# Substitutions in a nanobody directed at a lytic cellulose monooxygenase

The target is a lytic cellulose monooxygenase (C4-dehydrogenating) from Dikarya.

Target sequence: MHLSSVALGLGLAASVAQGHYVYPGLTSGSVRTPAWTHVRRTVDMYNMAPVQDVTTTAIRCNVDPAFSTKEILTVQAGTEVGFWMQSGISHTGPLFFYLAKVPAGQTAATWDGSGSVWFKIYEEKANTGGSVSWPNAGTSNPKVTLPKSLPNGDYLLRVEHIAMHGAYTLNGAQHYLACGQITVTGGGSGTPGPLVSFPGAYKPTDPGILYNMYASDKTYINPGPKIWLG

Starting nanobody, numbered sequentially along the chain: EVQLVESGGGLVQPGRSLTLSCAASGFLSDFAFVGWYRQAPGKQRELVAAIVLKNPIYADSVKGRFTISRDNAKNSIYLQMNSLRPEDTALYYCAAEPIGDSYDYWGQGTQVTVSS

Predicted structure:
């Protein structure tokens, strides 16, 4: 292969490695969990490839079935919880957090998160005054404050960043996501909702997923359900 | 209920043009996505062109040759297909999708055949 200076777009040839990211562990205050102990190891940890087909079960937690993540982090409602990354979010796009409450008879370490059980607790507003951007650019510790009224119990915590640079083609959006295993204490009697499923919450053609960030009209509509604020 | 009816398909020679039309029985302005799909025999259905909110989006294979438009006053979606190639031969479907709804509306399809 000839890698000449004339082919300056060769960053495309290395695009699989560059700008791709994973979320190996959780953060809570000064706590930083070891890699893949409290966050389910994702299929993309070896090649850092995102999820692009939102209709498959990979969109839920992108779980590597060969690895069992066994630990659960206890956190208080009303406090911040997050994920750490070795490299930061480098692509332009929105950041989301979802929760799913683990049903009786299962734990956050055993439950697969199936069903209409997911609710959104964090979303961002796009800045459309110029090139479109989101507040998350460059962060290596995406985090969210758990609503104070969140009922106590075990949850899956789903972080997701959607890179929009290729989203102008069907299945061109790149979903970087993972699920952490938490137990919530000190909460309340809130009624989380709306509840959705993964897959199910997203269509490949949703305007927040099939989106041309280079068009003159930068209007962005967040995919998925309305946010639950507690 | 919205019904979509495609028309304008046919047999054409390579290099010629066709315009496909999709007439809707309901208000297309209620949909965030309107588009055209195609399916060739033995292949998966693929998106050809769409308007998402206000912005047109095209498959790479048709960029520069096809133009999608919508006319909300006439409740119609159009696909102008120029410089047609044999690989454009397919059954073409019109589709419309509301914001945040799992319902999709589809037409019955119109056949386009490009051959000498």
């Amino acid at each position: 292969m000839h890698l000449s200076s004339v082919a300056l777009g060769l960053g495309l040839a290395a695009s699989v490695a560059q700008g791709h990211y994973v979320y190996p562990g959780l953060t809570s205050g000064s706590v930083r969990t070891p890699a893949w102990t409290h966050v389910r190891r994702t299929v993309d940890m070896y090649n850092m490839a995102p999820v692009q087909d939102v209709t498959t079960t990979a969109i839920r937690c992108n779980v590597d079935p060969a690895f069992s993540t066994k630990e659960i982090l206890t956190v208080q409602a009303g406090t911040e919880v997050g994920f750490w990354m070795q490299s930061g979010i480098s692509h332009t796009g929105p950041l989301f957090f979802y929760l799913a409450k683990v049903p009786a008879g299962q734990t956050a370490a055993t439950w697969d998160g199936s069903g209409s059980v997911w609710f959104k607790i964090y979303e961002e507003k796009a800045n459309t005054g110029g090139s479109v951007s989101w507040p998350n650019a460059g962060t290596s510790n995406p985090k969210v404050t758990l609503p104070k009224s969140l009922p106590n119990g075990d949850y899956l915590l789903r972080v997701e960043h959607i890179a929009m640079h290729g989203a102008y083609t069907l299945n061109g959006a790149q979903h970087y996501l993972a699920c952490g295993q938490i137990t919530v204490t000190g909460g309340g009697s809130g009624t989380p909702g709306p509840l959705v499923s993964f897959p199910g919450a997203y269509k490949p053609t949703d305007p927040g997923i099939l989106y041309n960030m280079y068009a003159s009209d930068k209007t962005y509509i967040n995919p998925g359900p309305k946010i639950w604020l507690g | 209920e919205v019904q979509l009816v495609e028309s304008g398909g046919g047999l054409v020679q390579p290099g010629r043009s066709l315009t496909l039309s999709c007439a809707a029985s309901g208000f297309l302005s209620d949909f965030a996505f309107v588009g055209w799909y195609r399916q060739a025999p033995g292949k998966q259905r693929e998106l050809v062109a769409a308007i998402v909110l206000k912005n047109p989006i095209y498959a790479d294979s048709v960029k520069g040759r096809f133009t999608i438009s919508r006319d909300n006053a006439k409740n119609s979606i159009y696909l102008q297909m120029n410089s047609l190639r044999p690989e454009d031969t397919a059954l073409y479907y019109c589709a419309a999708e509301p914001i945040g709804d799992s319902y999709d509306y589809w037409g019955q399809g119109t056949q386009v055949t490009v051959s000498s």

All structures and binding outcomes described here are computed, not measured.

## N55H

N55H, in the binder's CDR2, is a predicted loss for binding. Asn55 rests against target Ala215 and hydrogen-bonds to the backbone of target Asp217. The variant cannot be placed reliably on the target, so its contacts are unknown, although a histidine ring may fit poorly where the small amide bonds. The starting design is kept.

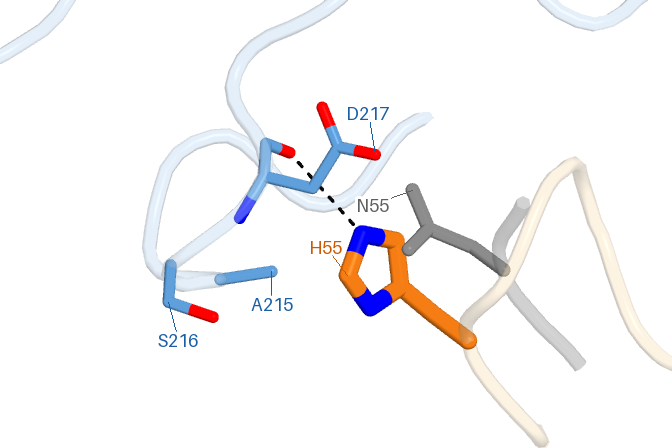
N55H near target Ala215 and Asp217, with the old side chain gray, the new one orange and target residues blue. Each close-up shows one of several predicted models, with close polar atoms joined by dashes; a bond that most other predictions lack is treated as absent in the text.

## L53G and I57F

Engineered into the starting design, the CDR2 substitutions L53G and I57F loosen predicted binding. Binder Leu53 lies against target Pro207, Thr219 and Ile221, and binder Ile57 against target Tyr168 and Leu210. No dependable complex emerges for the variant. Glycine removes a nonpolar side chain and frees the backbone, but this pair alone cannot separate the two effects.

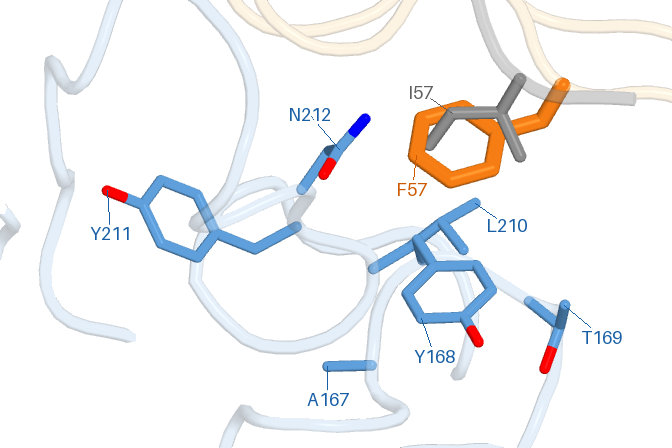
I57F among target Tyr168, Leu210, Tyr211 and Asn212.

## I57F

I57F, when placed alone in the starting design, shifts predicted binding favorably by a large margin. Phe57 retains the contacts with target Tyr168 and Leu210 and also reaches Tyr211 and Asn212, suggesting that a broad ring covers this partly aromatic patch better than isoleucine does. The preceding loss therefore points to L53G. This variant becomes the best design so far.

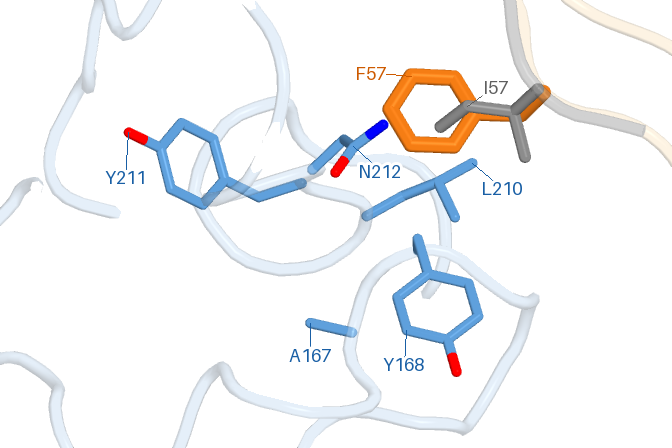
I57F beside target Tyr168 and Leu210 to Asn212.

## F33N and N55T

For the variant with F33N and N55T, the interface is predicted to bind far worse. In CDR1, Asn33 replaces the ring's packing against target Thr205 with a hydrogen bond to that residue's backbone. In CDR2, Thr55 gives up the bond to the backbone of target Asp217 and only grazes target Asn212, while binder Lys54 also loses contact with Asp217. Disruption around Asp217 is a plausible cause, though neither substitution is isolated here.

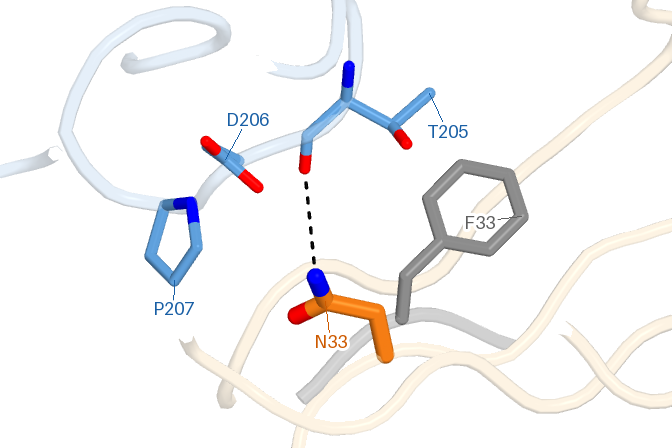
F33N alongside target Thr205, Asp206 and Pro207.

## P98R and I99L

Together, P98R and I99L in CDR3 are a gain for modelled binding. Binder Pro98 forms a backbone hydrogen bond to target Lys203, whereas Arg98 makes only marginal contact with it. Binder Leu99 sits against target Pro207 and Ile221, as isoleucine does. These contacts do not explain the gain, and both substitutions are carried forward.

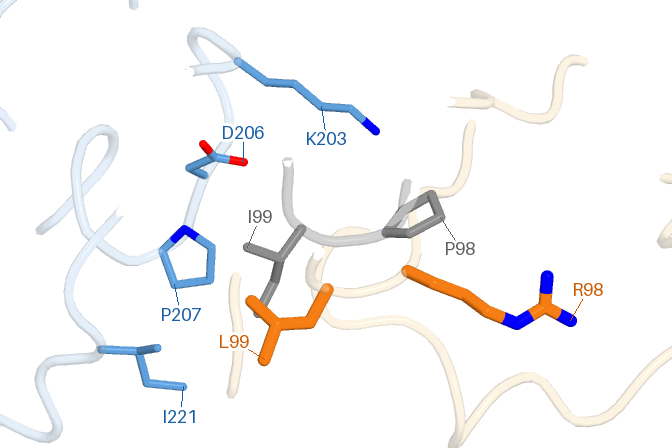
P98R and I99L with target Lys203, Pro207 and Ile221.

## F57R and D101E

Introduced into the best design so far, F57R and D101E greatly loosen predicted binding. Beforehand, binder Phe57 covers the patch around target Tyr168 and Leu210, and the backbone of CDR3 Asp101 hydrogen-bonds to target Lys203. The variant has no trustworthy bound arrangement. A flexible, charged arginine probably suits the patch poorly, but D101E may contribute.

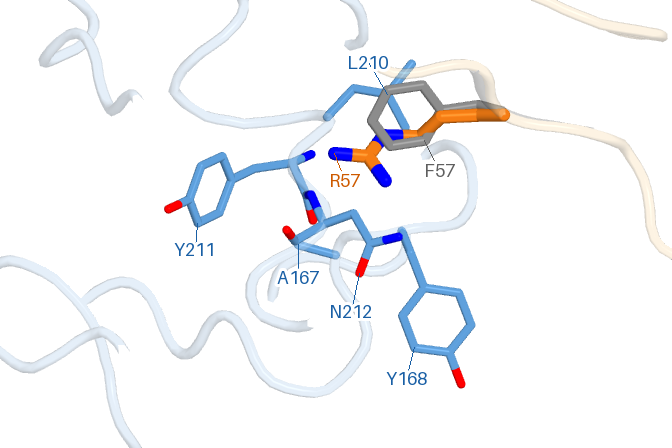
F57R, overlaid on the earlier design's pose, near target Tyr168, Leu210, Tyr211 and Asn212.

## F33S

F33S, when placed in the best design so far, leaves predicted binding about where it was and is not retained. Ser33 trades packing against target Thr205 for a hydrogen bond to its backbone. Binder Leu53 regains contact with target Thr219, while binder Glu97 approaches the similarly charged target Asp206. These effects may offset one another, and the ring at position 33 appears dispensable.

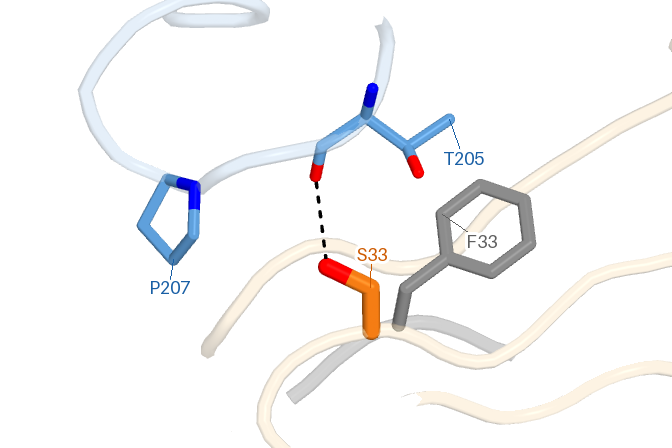
F33S next to target Thr205 and Pro207.

## A32V and K54S

With A32V and K54S, the modelled interface binds much as before. In CDR1, Val32 settles against target Pro207, which alanine scarcely reaches, and in CDR2, Ser54 hydrogen-bonds to target Asp217 in place of lysine's packing. Binder Leu99 loses target Pro207, binder Leu53 gains target Thr219, and binder Glu97 nears the negative charge of target Asp206. The changes may cancel, and neither substitution is kept.

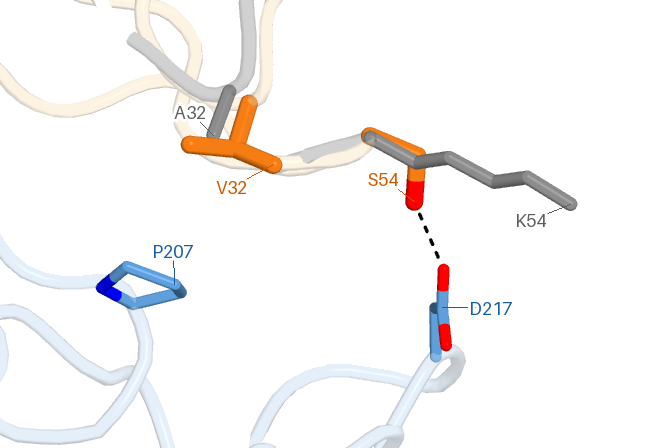
A32V and K54S with target Pro207 and Asp217.

## F57I

The reversion F57I is a computed loss for binding. Ile57 holds target Leu210 but loses Tyr168, Tyr211 and Asn212. Binder Asn55 recovers contact with target Ala215, and binder Glu97 a salt bridge with target Lys203, yet these apparently fail to replace the ring's coverage. Phe57 stays.

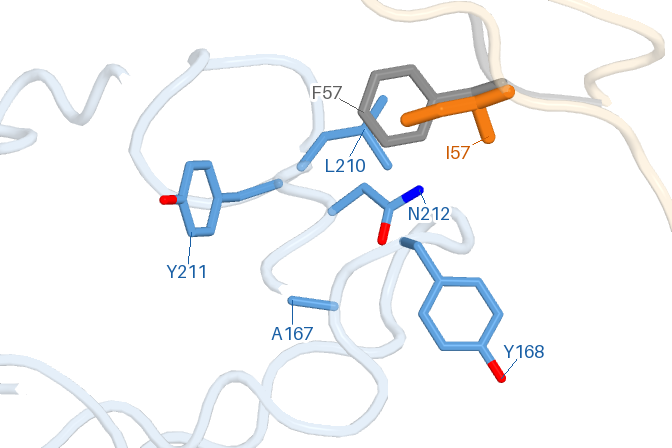
F57I facing target Tyr168, Leu210, Tyr211 and Asn212.

## L53M and L99F

Built into the best design so far, L53M and L99F weaken predicted binding. Both binder positions contact target Pro207 and Ile221 before and after, so the contacts leave the loss unexplained. A longer or bulkier side chain might fit less comfortably where CDR2 and CDR3 share one surface. Both leucines remain.

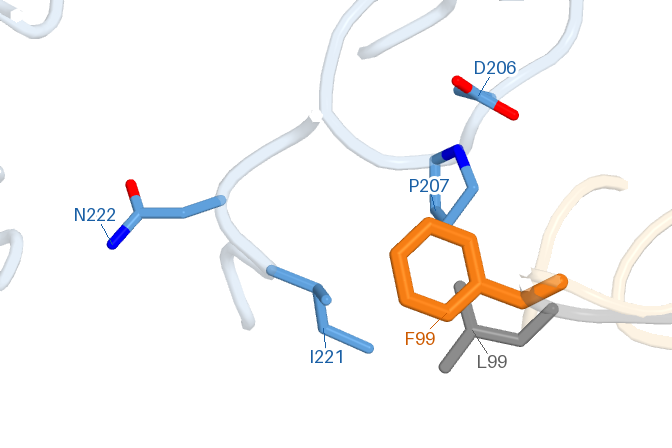
L99F close to target Pro207 and Ile221.

## A32S and D104T

A32S and D104T, when placed in the best design so far, favorably shift predicted binding. Binder Ser32 meets target Pro207 more fully than alanine does. In CDR3, Thr104 forfeits the aspartate's salt bridge with target Lys203 and has no persistent target contact, while binder Glu97 now lies against that lysine. The added packing may outweigh the lost charge pair, but neither substitution can be credited alone. Both are carried forward.

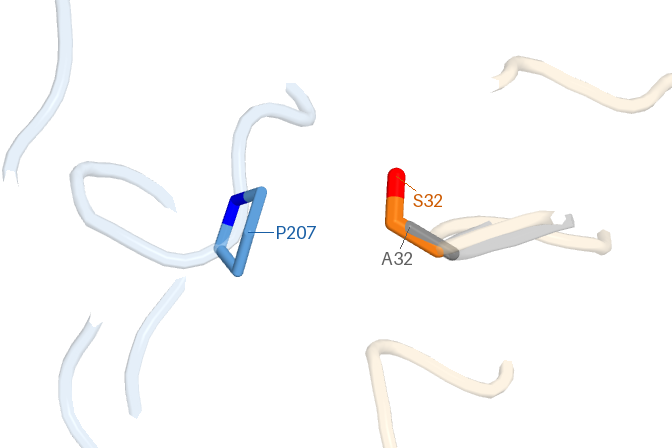
A32S beside target Pro207.

## E97S

For the E97S variant, the interface is expected to bind worse. Glu97 in CDR3 leans on target Lys203 and hydrogen-bonds to target Thr205, whereas serine only brushes them, probably because it is too short. Binder Ser32 also loses its contact with target Pro207. Glu97 is retained.

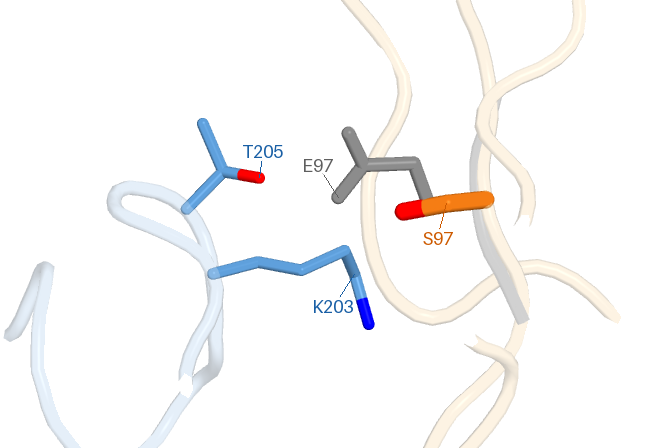
E97S with target Lys203 and Thr205.

## N55L and D101N

N55L combined with D101N is a large predicted loss for binding. Binder Leu55 contacts target Ala215, but its side chain cannot hydrogen-bond to the backbone of target Asp217. Binder Lys54 and Ser32 also lose their contacts with target Asp217 and Pro207, respectively. Because binder Asn101 preserves the backbone bond to target Lys203, N55L is the likelier cause, although removing the charge at position 101 could matter.

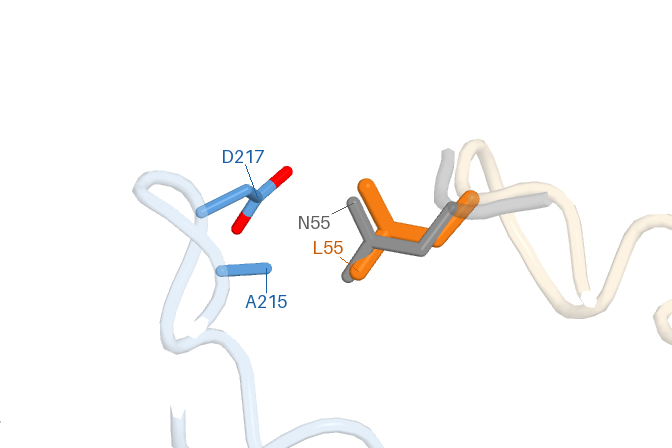
N55L near target Ala215 and Asp217.

## F57G and S102G

Engineered into the best design so far, F57G and S102G sharply loosen computed binding. Glycine at binder position 57 removes the ring that covers target Tyr168 and Leu210 to Asn212, whereas Ser102 in CDR3 has only a glancing contact with target Lys203 to lose. The variant's placement is uncertain, so blaming the missing ring remains an inference. Neither substitution is kept.

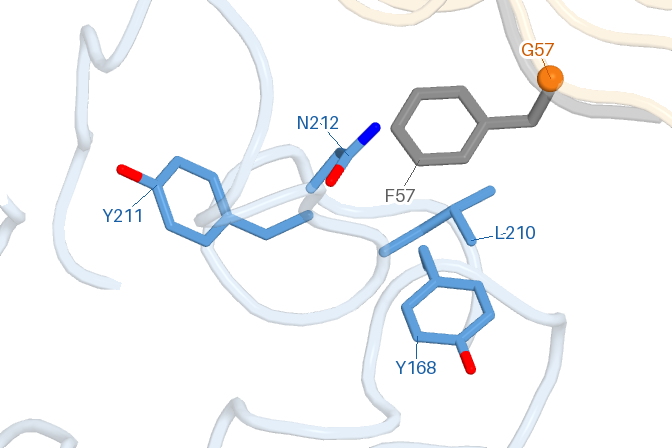
F57G, overlaid on the earlier design's pose, with target Tyr168, Leu210, Tyr211 and Asn212.

## The design with A32S, I57F, P98R, I99L and D104T

The best design overall carries these five substitutions. Its interface is modelled with confidence, and it is predicted to bind far better than the start.

Final sequence: EVQLVESGGGLVQPGRSLTLSCAASGFLSDFSFVGWYRQAPGKQRELVAAIVLKNPFYADSVKGRFTISRDNAKNSIYLQMNSLRPEDTALYYCAAERLGDSYTYWGQGTQVTVSS

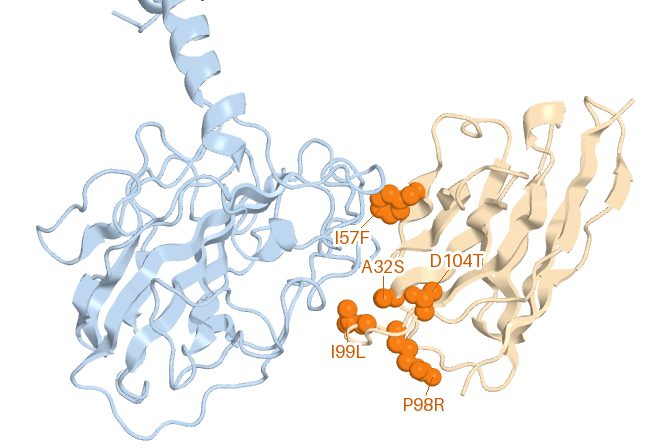
The whole final complex, with the target pale blue, the binder pale orange and side chains that differ from the start as orange spheres.

On this loop-built target surface, the predictions most clearly favor phenylalanine at binder position 57, spanning target Tyr168, Leu210, Tyr211 and Asn212. They also favor glutamate at position 97, long enough to engage target Lys203 and Thr205, and asparagine at position 55, bonded to the backbone of target Asp217. Leucines at binder positions 53 and 99 appear to suit target Pro207 and Ile221, although that evidence comes from paired substitutions. Binder positions 33 and 54 tolerate serine, and the salt bridge from position 104 is not essential.

The predictions disfavor isoleucine at binder position 57, histidine at 55 and serine at 97. With less certainty, because other substitutions accompany them, they also argue against arginine or glycine at 57, threonine or leucine at 55, glycine at 53, and methionine at 53 together with phenylalanine at 99.